An exposed tryptophan and a few aliphatic side chains, set among lysines, arginines and glutamates, pose a mixed problem in recognition. A partner has to cover the nonpolar surface without leaving nearby charges and backbone groups stripped of water and unpaired. The site considered here, built mostly of strands and loops, lies on the bacterial 50S ribosomal protein L16, and the binder is a nanobody.

Target sequence: MQSLEAGWITARQIEATRRAITRYIRRGGQVWIRIFPDKPITKKPAETRQGGGKGAPEEWVAVVRRGRIMFEIGGVTPEAAKEAMRLASYKMPVKTRFVARDIPVVAEETEVEEAE

Starting nanobody: EVQLVESGGGLVQPGGSLRLSCAASGRTISTLIMAWFRQAPGQEREFVAGISPSGDLTLYADSVRGRFTNSRDNSKNTLYLQMNSLRAEDTAVYYCAAQEFTPNLRVVSSKSYTYWGQGTLVTVSS

Predicted complex (target, then binder):
């Protein structure tokens, strides 16, 4: 699943998208999340802190740009992958497209890369 | 209820600069996601820039990245858009918008914004 625009993807939206993918494929494949919500957003400015403490993050977001691959799916047919991503894209706050790989998989190298 | 009023639009030559302002009244904007949208004649309203409630995280459409700077001054209840290196394709009515910060945040979607200004016209013409 590739982003077609810049955006902020909340941790809740990432999880909702992951769940939509896994619900469609059930036990027929695997999903990888290629984005991480590492930027906090606070509801209150720092100068309006109450009680002598600083405001807590209200939400965490991943910052994405056009062309970012956000989710990957494997171990399913191309038709199943496309439909899973189509259904899951409704959870995303940005326009997306499905990008398929058409290259034979060298499983050992690819799987080691996905372990991180 | 918040009221948003844009100002600073006008006619400018290509390569020129303008600074737009969005003055808010009725409530403070310090807890709101603020954004700029624009609409050229015959086009859909398009996202330009967004900014977090504190102002420490900003987002730009690719078409304006590196040329426009979105900022806010919560003490003045005002949102700003500095537009540099203007092009003919930047010609549009520019709108200030606001939405409540929610867990189902959609910063680039105009449908997510509940508060809108009336717009200010920017014309970039040689």
């Amino acid at each position: 699943m590739q982003s077609l625009e810049a955006g902020w993807i909340t941790a809740r939206q990432i999880e909702a998208t992951r769940r939509a993918i896994t619900r469609y494929i059930r036990r027929g494949g695997q999903v990888w999340i290629r984005i991480f919500p590492d930027k906090p957003i606070t509801k209150k400015p720092a100068e309006t802190r109450q009680g002598g403490g600083k405001g807590a993050p209200e939400e965490w977001v991943a910052v994405v740009r056009r062309g970012r691959i956000m989710f990957e799916i494997g171990g399913v047919t191309p038709e199943a992958a496309k439909e899973a991503m189509r259904l899951a894209s409704y959870k995303m706050p940005v326009k997306t497209r499905f990008v398929a790989r058409d290259i034979p998989v060298v499983a050992e190298e690819t799987e080691v890369e996905e372990a991180e | 209820e918040v009221q948003l009023v844009e100002s600073g639009g006008g006619l400018v030559q290509p390569g020129g600069s303008l600074r737009l302002s969005c003055a808010a009244s009725g409530r403070t904007i310090s807890t709101l996601i603020m954004a700029w949208f624009r609409q050229a004649p015959g086009q859909e309203r398009e996202f330009v820039a967004g900014i977090s409630p504190s102002g420490d995280l900003t987002l730009y459409a690719d078409s304006v990245r590196g040329r426009f700077t979105n900022s806010r001054d919560n003490s003045k209840n005002t949102l700003y858009l500095q537009m540099n290196s203007l092009r003919a394709e930047d010609t549009a009515v520019y709108y200030c918008a606001a939405q409540e910060f929610t867990p189902n945040l959609r910063v680039v979607s105009s449908k997510s914004y509940t508060y809108w200004g009336q717009g200010t016209l920017v014309t970039v013409s040689s």

Residues are numbered sequentially along each chain, not by an antibody scheme. Every structure and effect described is computed, and none is measured.

The first design, Ser30Val + Phe101Tyr + Leu105Gln + Arg106Ser, is predicted to bind more weakly than the starting nanobody. Three of the original residues reach the target from CDR3: Phe101 lies against Ile41, Lys43, Glu58 and Glu59, the Leu105 backbone hydrogen-bonds to Gln13, and Arg106 bonds to the backbone of Tyr90 and Met92. Ser30 has no lasting contact. The variant cannot be placed reliably, and no single mutation can be blamed.

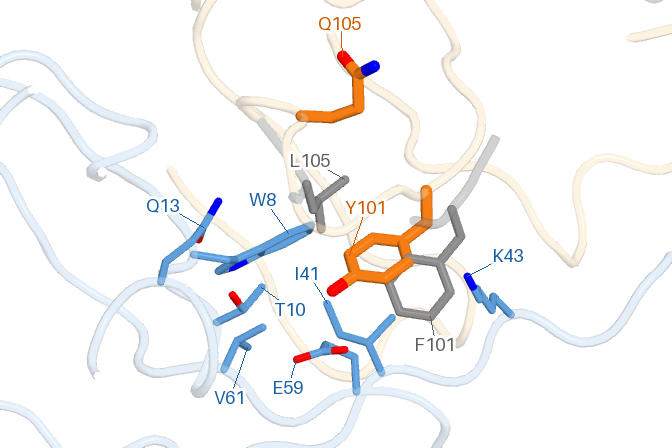
Phe101Tyr and Leu105Gln, with old side chains in gray, new ones in orange and target residues, including Gln13, Ile41 and Lys43, in blue. These views use one predicted model apiece and draw its polar contacts as dashes; the text goes by what most predictions agree on, which may be fewer bonds.

Applied to the starting binder, Ile33Val + Leu57Thr is predicted to be detrimental. Ile33 in CDR1 only grazes the target's Trp8, whereas Leu57 in CDR2 rests on Trp8, Lys39 and Ile41. Both replacements remove nonpolar surface near the tryptophan, a plausible cost, although the variant yields no dependable structure to confirm it.

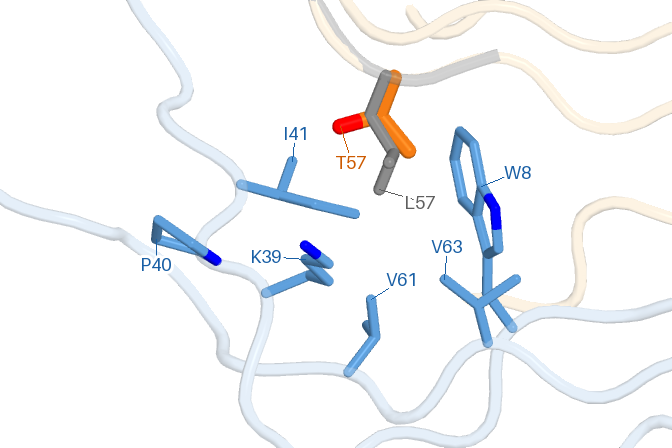
Leu57Thr, laid onto the earlier design's pose, beside target Trp8, Lys39 and Ile41.

Introducing Ser110Pro leaves the predicted affinity about unchanged. Neither serine nor proline at this CDR3 position keeps up a contact with the target, and the loop apparently tolerates proline's restricted backbone. The mutation is not retained.

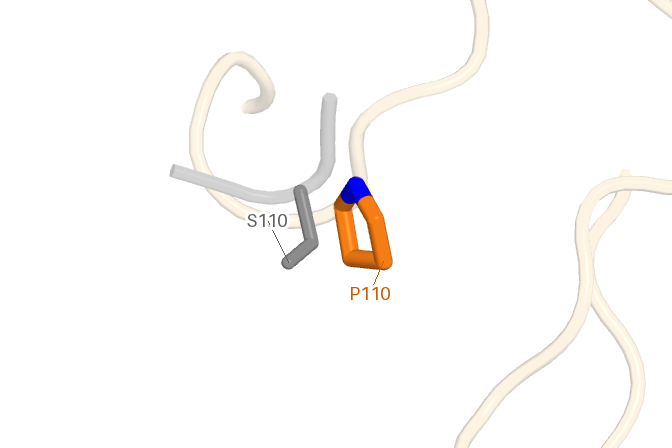
Ser110Pro, with no target residue near enough to be drawn.

The computed effect of Thr102Asn + Val108Ala is roughly neutral. Binder position 102 has no stable contact before or after. Val108 leans on the target's Glu5, while the smaller alanine just brushes Glu5 and Ala6. Either that packing matters little or the two mutations offset each other, and the starting sequence stays in place.

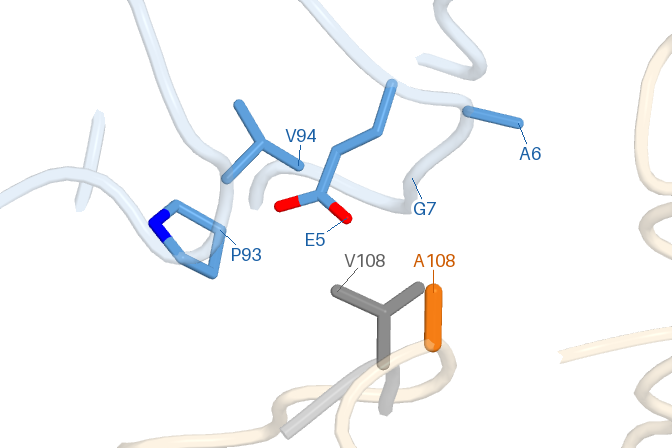
Val108Ala near target Glu5, Ala6 and Pro93.

Here Ile33Leu + Phe101Ala + Asn104Leu + Val108Met sharply lowers predicted binding. Alanine removes the ring that covered the target's Ile41 and Lys43, and leucine replaces an amide at the edge of target Gln13. The other two mutations reshape side chains next to target Trp8 and Glu5. Loss of the ring is a reasonable suspect, but with four mutations and no trustworthy model it remains an inference.

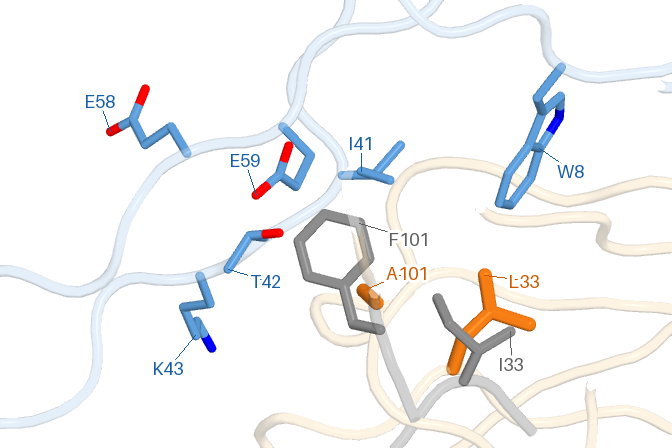
Phe101Ala and Ile33Leu with target Trp8, Ile41, Lys43 and Glu59.

Modelled engagement of the target wanes with Leu57Thr alone. Threonine is shorter and more polar than leucine, and in this setting it probably cannot replace the packing against target Trp8, Lys39 and Ile41, though its own contacts are uncertain. This mutation could therefore account for the earlier loss with Ile33Val + Leu57Thr.

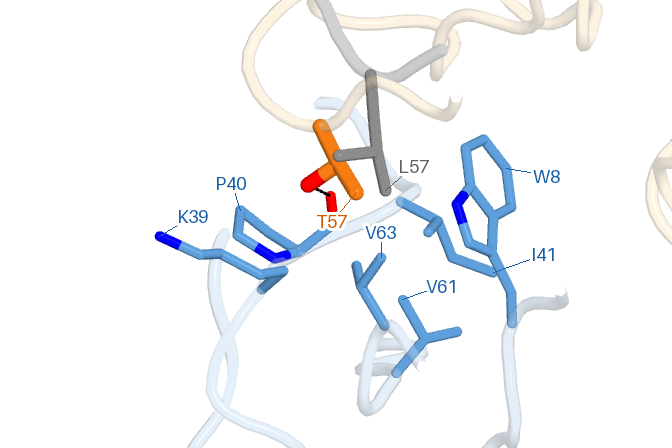
Leu57Thr among target Trp8, Lys39, Pro40 and Ile41.

Against the starting nanobody, still the best design so far, Leu59Phe + Arg106Pro is predicted to be far weaker. Leu59 in CDR2 fits against the target's Ala6, Gly7 and Trp8, where a rigid ring may be hard to accommodate. Proline at binder position 106 gives up arginine's hydrogen-bond donors and constrains CDR3. Either could be responsible, and no convincing bound arrangement emerges.

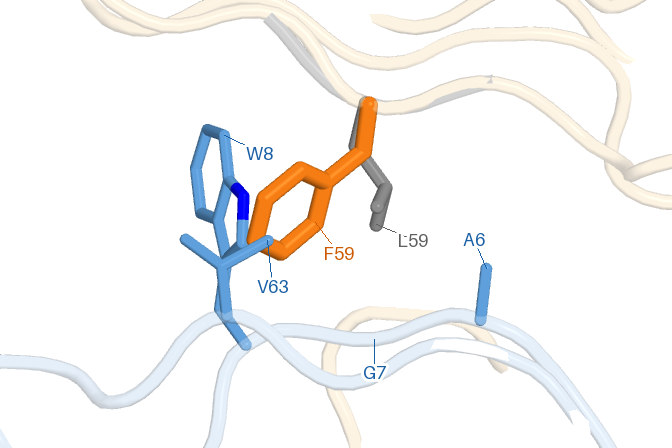
Leu59Phe, superimposed on the earlier design's pose, by target Ala6, Gly7 and Trp8.

Applied by itself, Leu59Tyr is predicted to be severely detrimental. The target's Ala6 and Gly7 offer little besides backbone, so the binder's leucine probably sits close to the main chain as it meets Trp8. The tyrosine's position is unresolved, but a lack of room for an aromatic ring would fit both substitutions tried here.

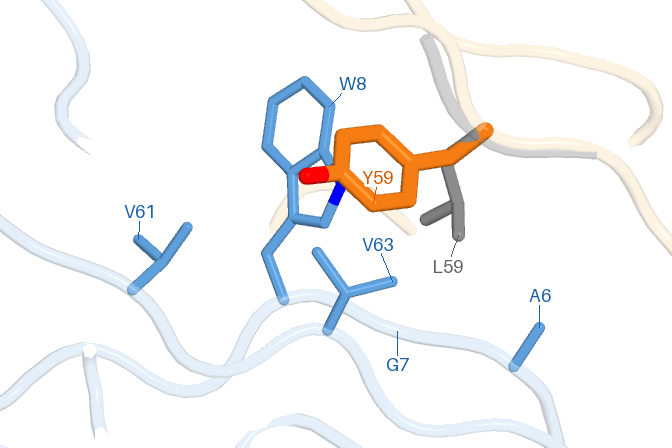
Leu59Tyr, laid onto the earlier design's pose, with target Ala6, Gly7, Trp8 and Val63.

Introducing Ile33Val + Lys111Glu leaves the expected affinity much as it was. Valine skims the target's Trp8 just as isoleucine does, and the charge reversal at binder position 111 involves no persistent contact. Neither is kept, but the result supports the reading that Ile33Val was the harmless member of its earlier pair.

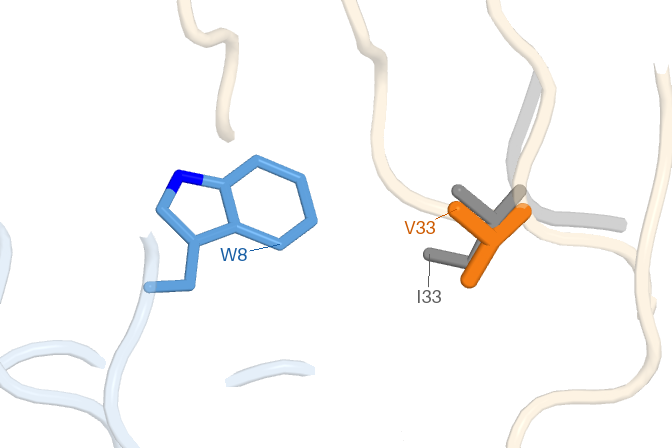
Ile33Val next to target Trp8.

The predicted effect of Ser54Ala + Phe101Leu is positive. Leucine meets the same target residues as phenylalanine, namely Ile41, Lys43, Glu58 and Glu59, so this patch does not seem to require an aromatic ring. Alanine, like serine, makes only glancing contact with target Thr42. The unchanged contacts do not explain the gain. Both mutations are carried forward in the new best design so far.

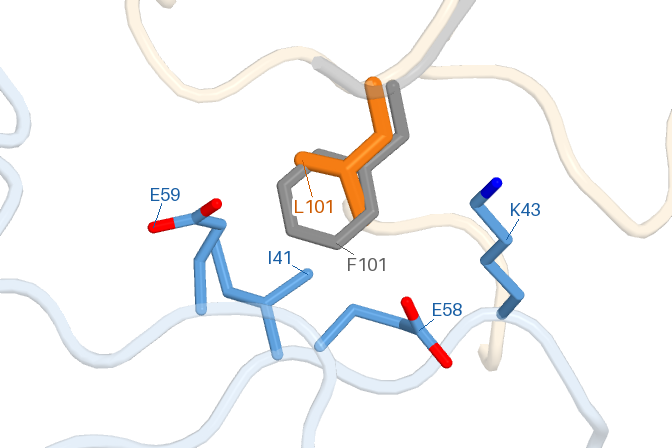
Phe101Leu against target Ile41, Lys43, Glu58 and Glu59.

On this background, Leu57Thr + Gln99Asn + Leu101Tyr + Ser110Pro raises predicted binding. Leu57 lay on the target's Trp8, Lys39, Ile41 and Val63; threonine keeps Trp8 and adds a hydrogen bond to the backbone of Pro40. Tyr101 covers target Trp8 and Ile41, giving up leucine's contacts with Lys43, Glu58 and Glu59. Binder positions 99 and 110 still make no regular contact.

The rest of the interface shifts as well. The binder's Ile33, Ser52 and Ala54 settle onto target Trp8, Ile41 and Thr42 respectively, while its Thr31, Pro103 and Leu105 lose their respective contacts with Lys43, Arg12 and Gln13. Threonine at 57, unfavorable alone in the starting nanobody, may suit this rearranged fit because its hydroxyl finds a partner. The credit belongs to the group, and all four mutations are kept.

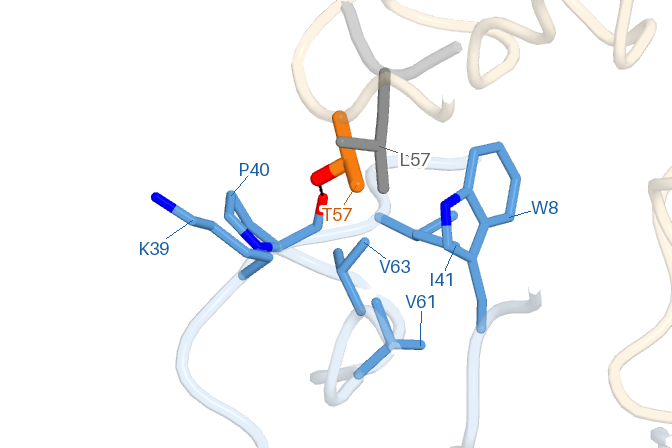
Leu57Thr with target Trp8, Lys39, Pro40, Ile41 and Val63.

Engagement by the Leu105Arg variant is predicted to fall steeply. The binder's Leu105 has only marginal contact with target Pro93, so lost packing hardly explains the drop. Arginine may be unwelcome near a target loop that also carries Lys95, or it may disturb the shape of CDR3. There is no reliable structure to decide between these.

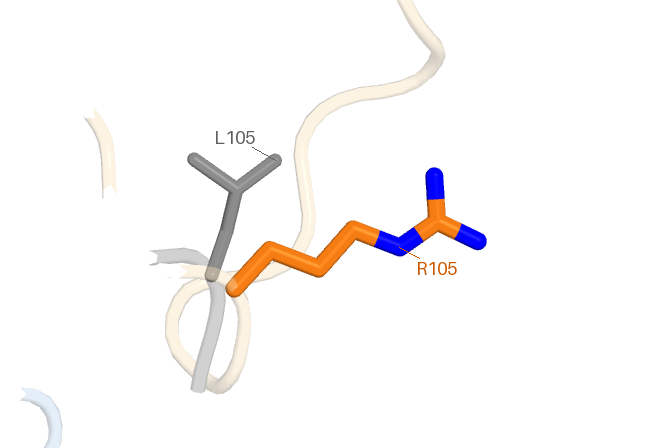
Leu105Arg, placed on the earlier design's pose, with no target residue close enough to show.

Compared with the best design so far, Ile33Val + Leu105Arg is predicted to bind far more weakly. The binder's Ile33 now rests on target Trp8, so trimming it could cost more than before. However, Leu105Arg alone produces a large loss, and this variant, also without a settled binding mode, says little about the valine.

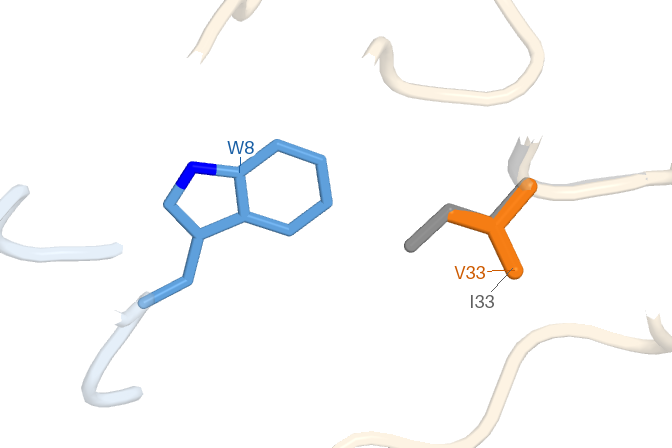
Ile33Val, overlaid on the earlier design's pose, beside target Trp8.

Applied to the same binder, Asn104Arg is predicted to be strongly detrimental. Asn104 by now forms a hydrogen bond with the target's Gln13. A short neutral amide can both donate and accept such bonds, whereas arginine's side chain is long, charged and only a donor. It probably cannot reproduce the pairing, although the variant's geometry is undetermined.

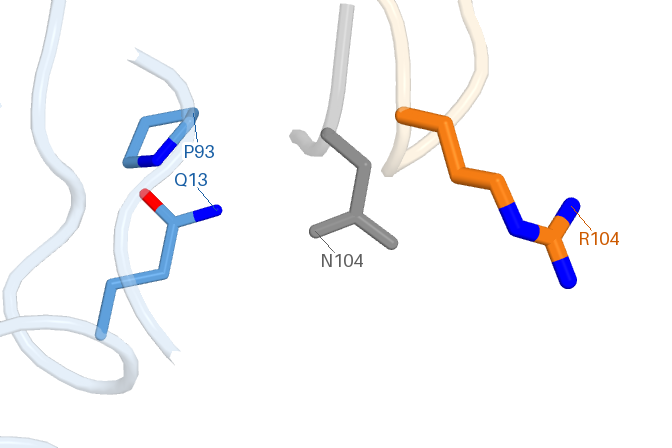
Asn104Arg, laid onto the earlier design's pose, near target Gln13 and Pro93.

Introducing Thr102Asn alone increases the predicted affinity. Neither residue holds a contact with the target, so direct interactions do not explain this. Asparagine adopts turn conformations more readily than the β-branched threonine and may help CDR3 present its neighbors. Its earlier neutral showing came with Val108Ala and a different loop sequence, either of which could have masked a benefit. The mutation is carried forward.

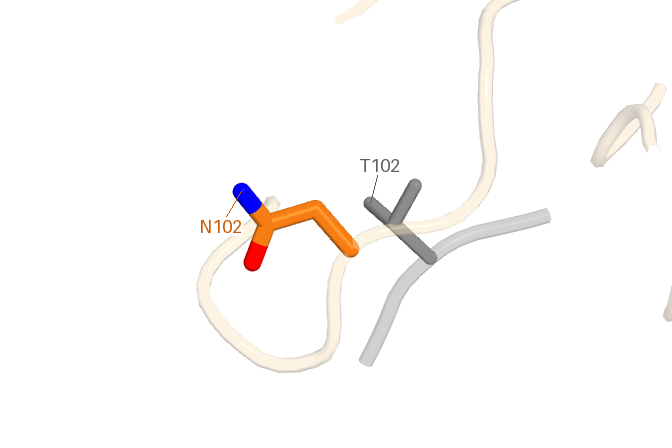
Thr102Asn, with no target residue within drawing range.

The computed effect of Gly50Asp + Ile51Leu + Ala54Pro + Asp56Ala is strongly negative. In CDR2, Ala54 shares a main-chain hydrogen bond with the target's Thr42, while Asp56 lies along Pro40 and Ile41 and bonds to both the backbone and side chain of Thr42. Proline lacks an amide hydrogen, alanine lacks the carboxylate, and Gly50Asp adds charge where binder residues 50 and 51 skirt target Trp8. These likely costs cannot be separated, and the variant finds no credible placement.

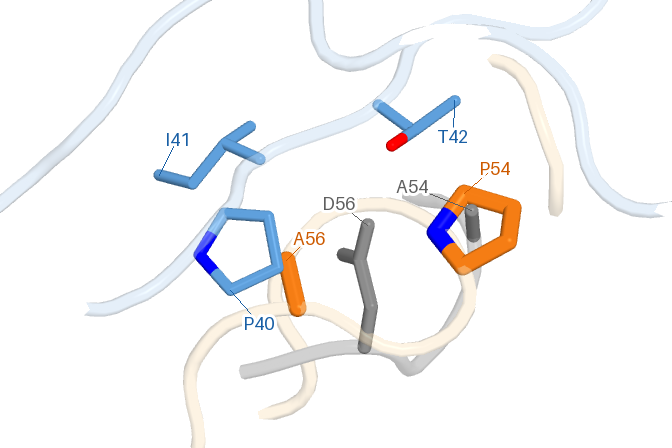
Asp56Ala and Ala54Pro, set on the earlier design's pose, along target Pro40, Ile41 and Thr42.

Here Pro103Asp + Leu105Trp greatly lowers predicted binding. Aspartate keeps proline's backbone hydrogen bond to target Gln13, touches Thr10 and gains a salt bridge with Arg12, but it also puts a negative charge beside Glu59, against which proline had packed. Tryptophan, for all its size, only grazes target Pro93, as leucine did, and the binder's Asn104 loses its bond to Gln13. Repulsion and that lost bond may outweigh the new ion pair, though neither mutation is isolated.

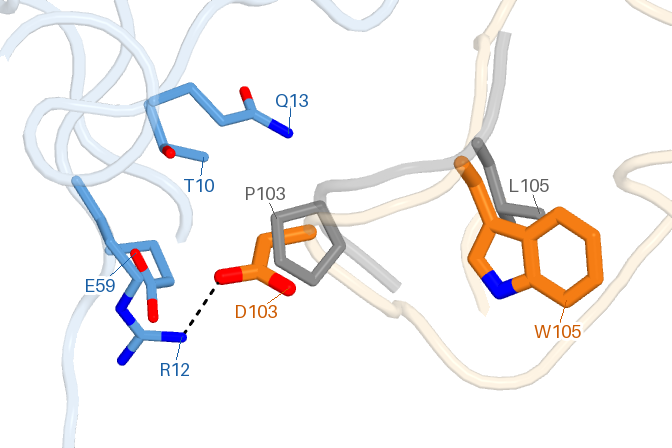
Pro103Asp and Leu105Trp with target Thr10, Arg12, Gln13 and Glu59.

The best design overall carries Ser54Ala + Leu57Thr + Gln99Asn + Phe101Tyr + Thr102Asn + Ser110Pro. It is predicted to bind far better than the starting nanobody, and its interface is modelled with moderate confidence.

Final sequence: EVQLVESGGGLVQPGGSLRLSCAASGRTISTLIMAWFRQAPGQEREFVAGISPAGDTTLYADSVRGRFTNSRDNSKNTLYLQMNSLRAEDTAVYYCAANEYNPNLRVVSPKSYTYWGQGTLVTVSS

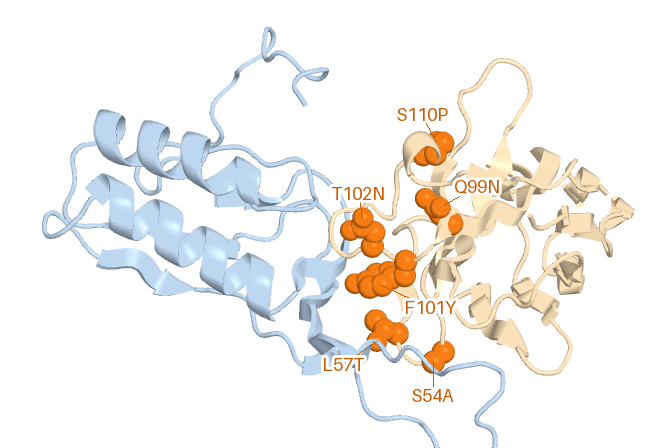
The whole final complex, with the target in pale blue, the binder in pale orange and side chains that differ from the start as orange spheres.

The predictions favor a binder that surrounds the target's Trp8 and Ile41 and satisfies the polar groups beside them. Binder residues Ile33, Ser52, Thr57, Leu59, Tyr101 and Val107 all meet Trp8, and Ser52 and Tyr101 also cover Ile41. Position 59 does best with leucine, and position 101 appears to want a substantial side chain, whether leucine or an aromatic. Threonine at 57, bonded to the target's Pro40 backbone, is favored only in the company of other mutations.

Around this core, the models favor compact hydrogen-bonding partners: the Ala54 backbone and Asp56 for target Thr42, and the Pro103 backbone and Asn104 for target Gln13, with Asn102 apparently helping indirectly. The binder's Asp62 and Arg106 form salt bridges with target Arg65 and Glu5, though their individual worth is untested. The clearest things to avoid are tyrosine at 59 and arginine at 104 or 105. Evidence from combined mutations also argues, less firmly, against phenylalanine at 59, alanine at 56 or 101, proline at 54 or 106, and an acid at 103 paired with tryptophan at 105.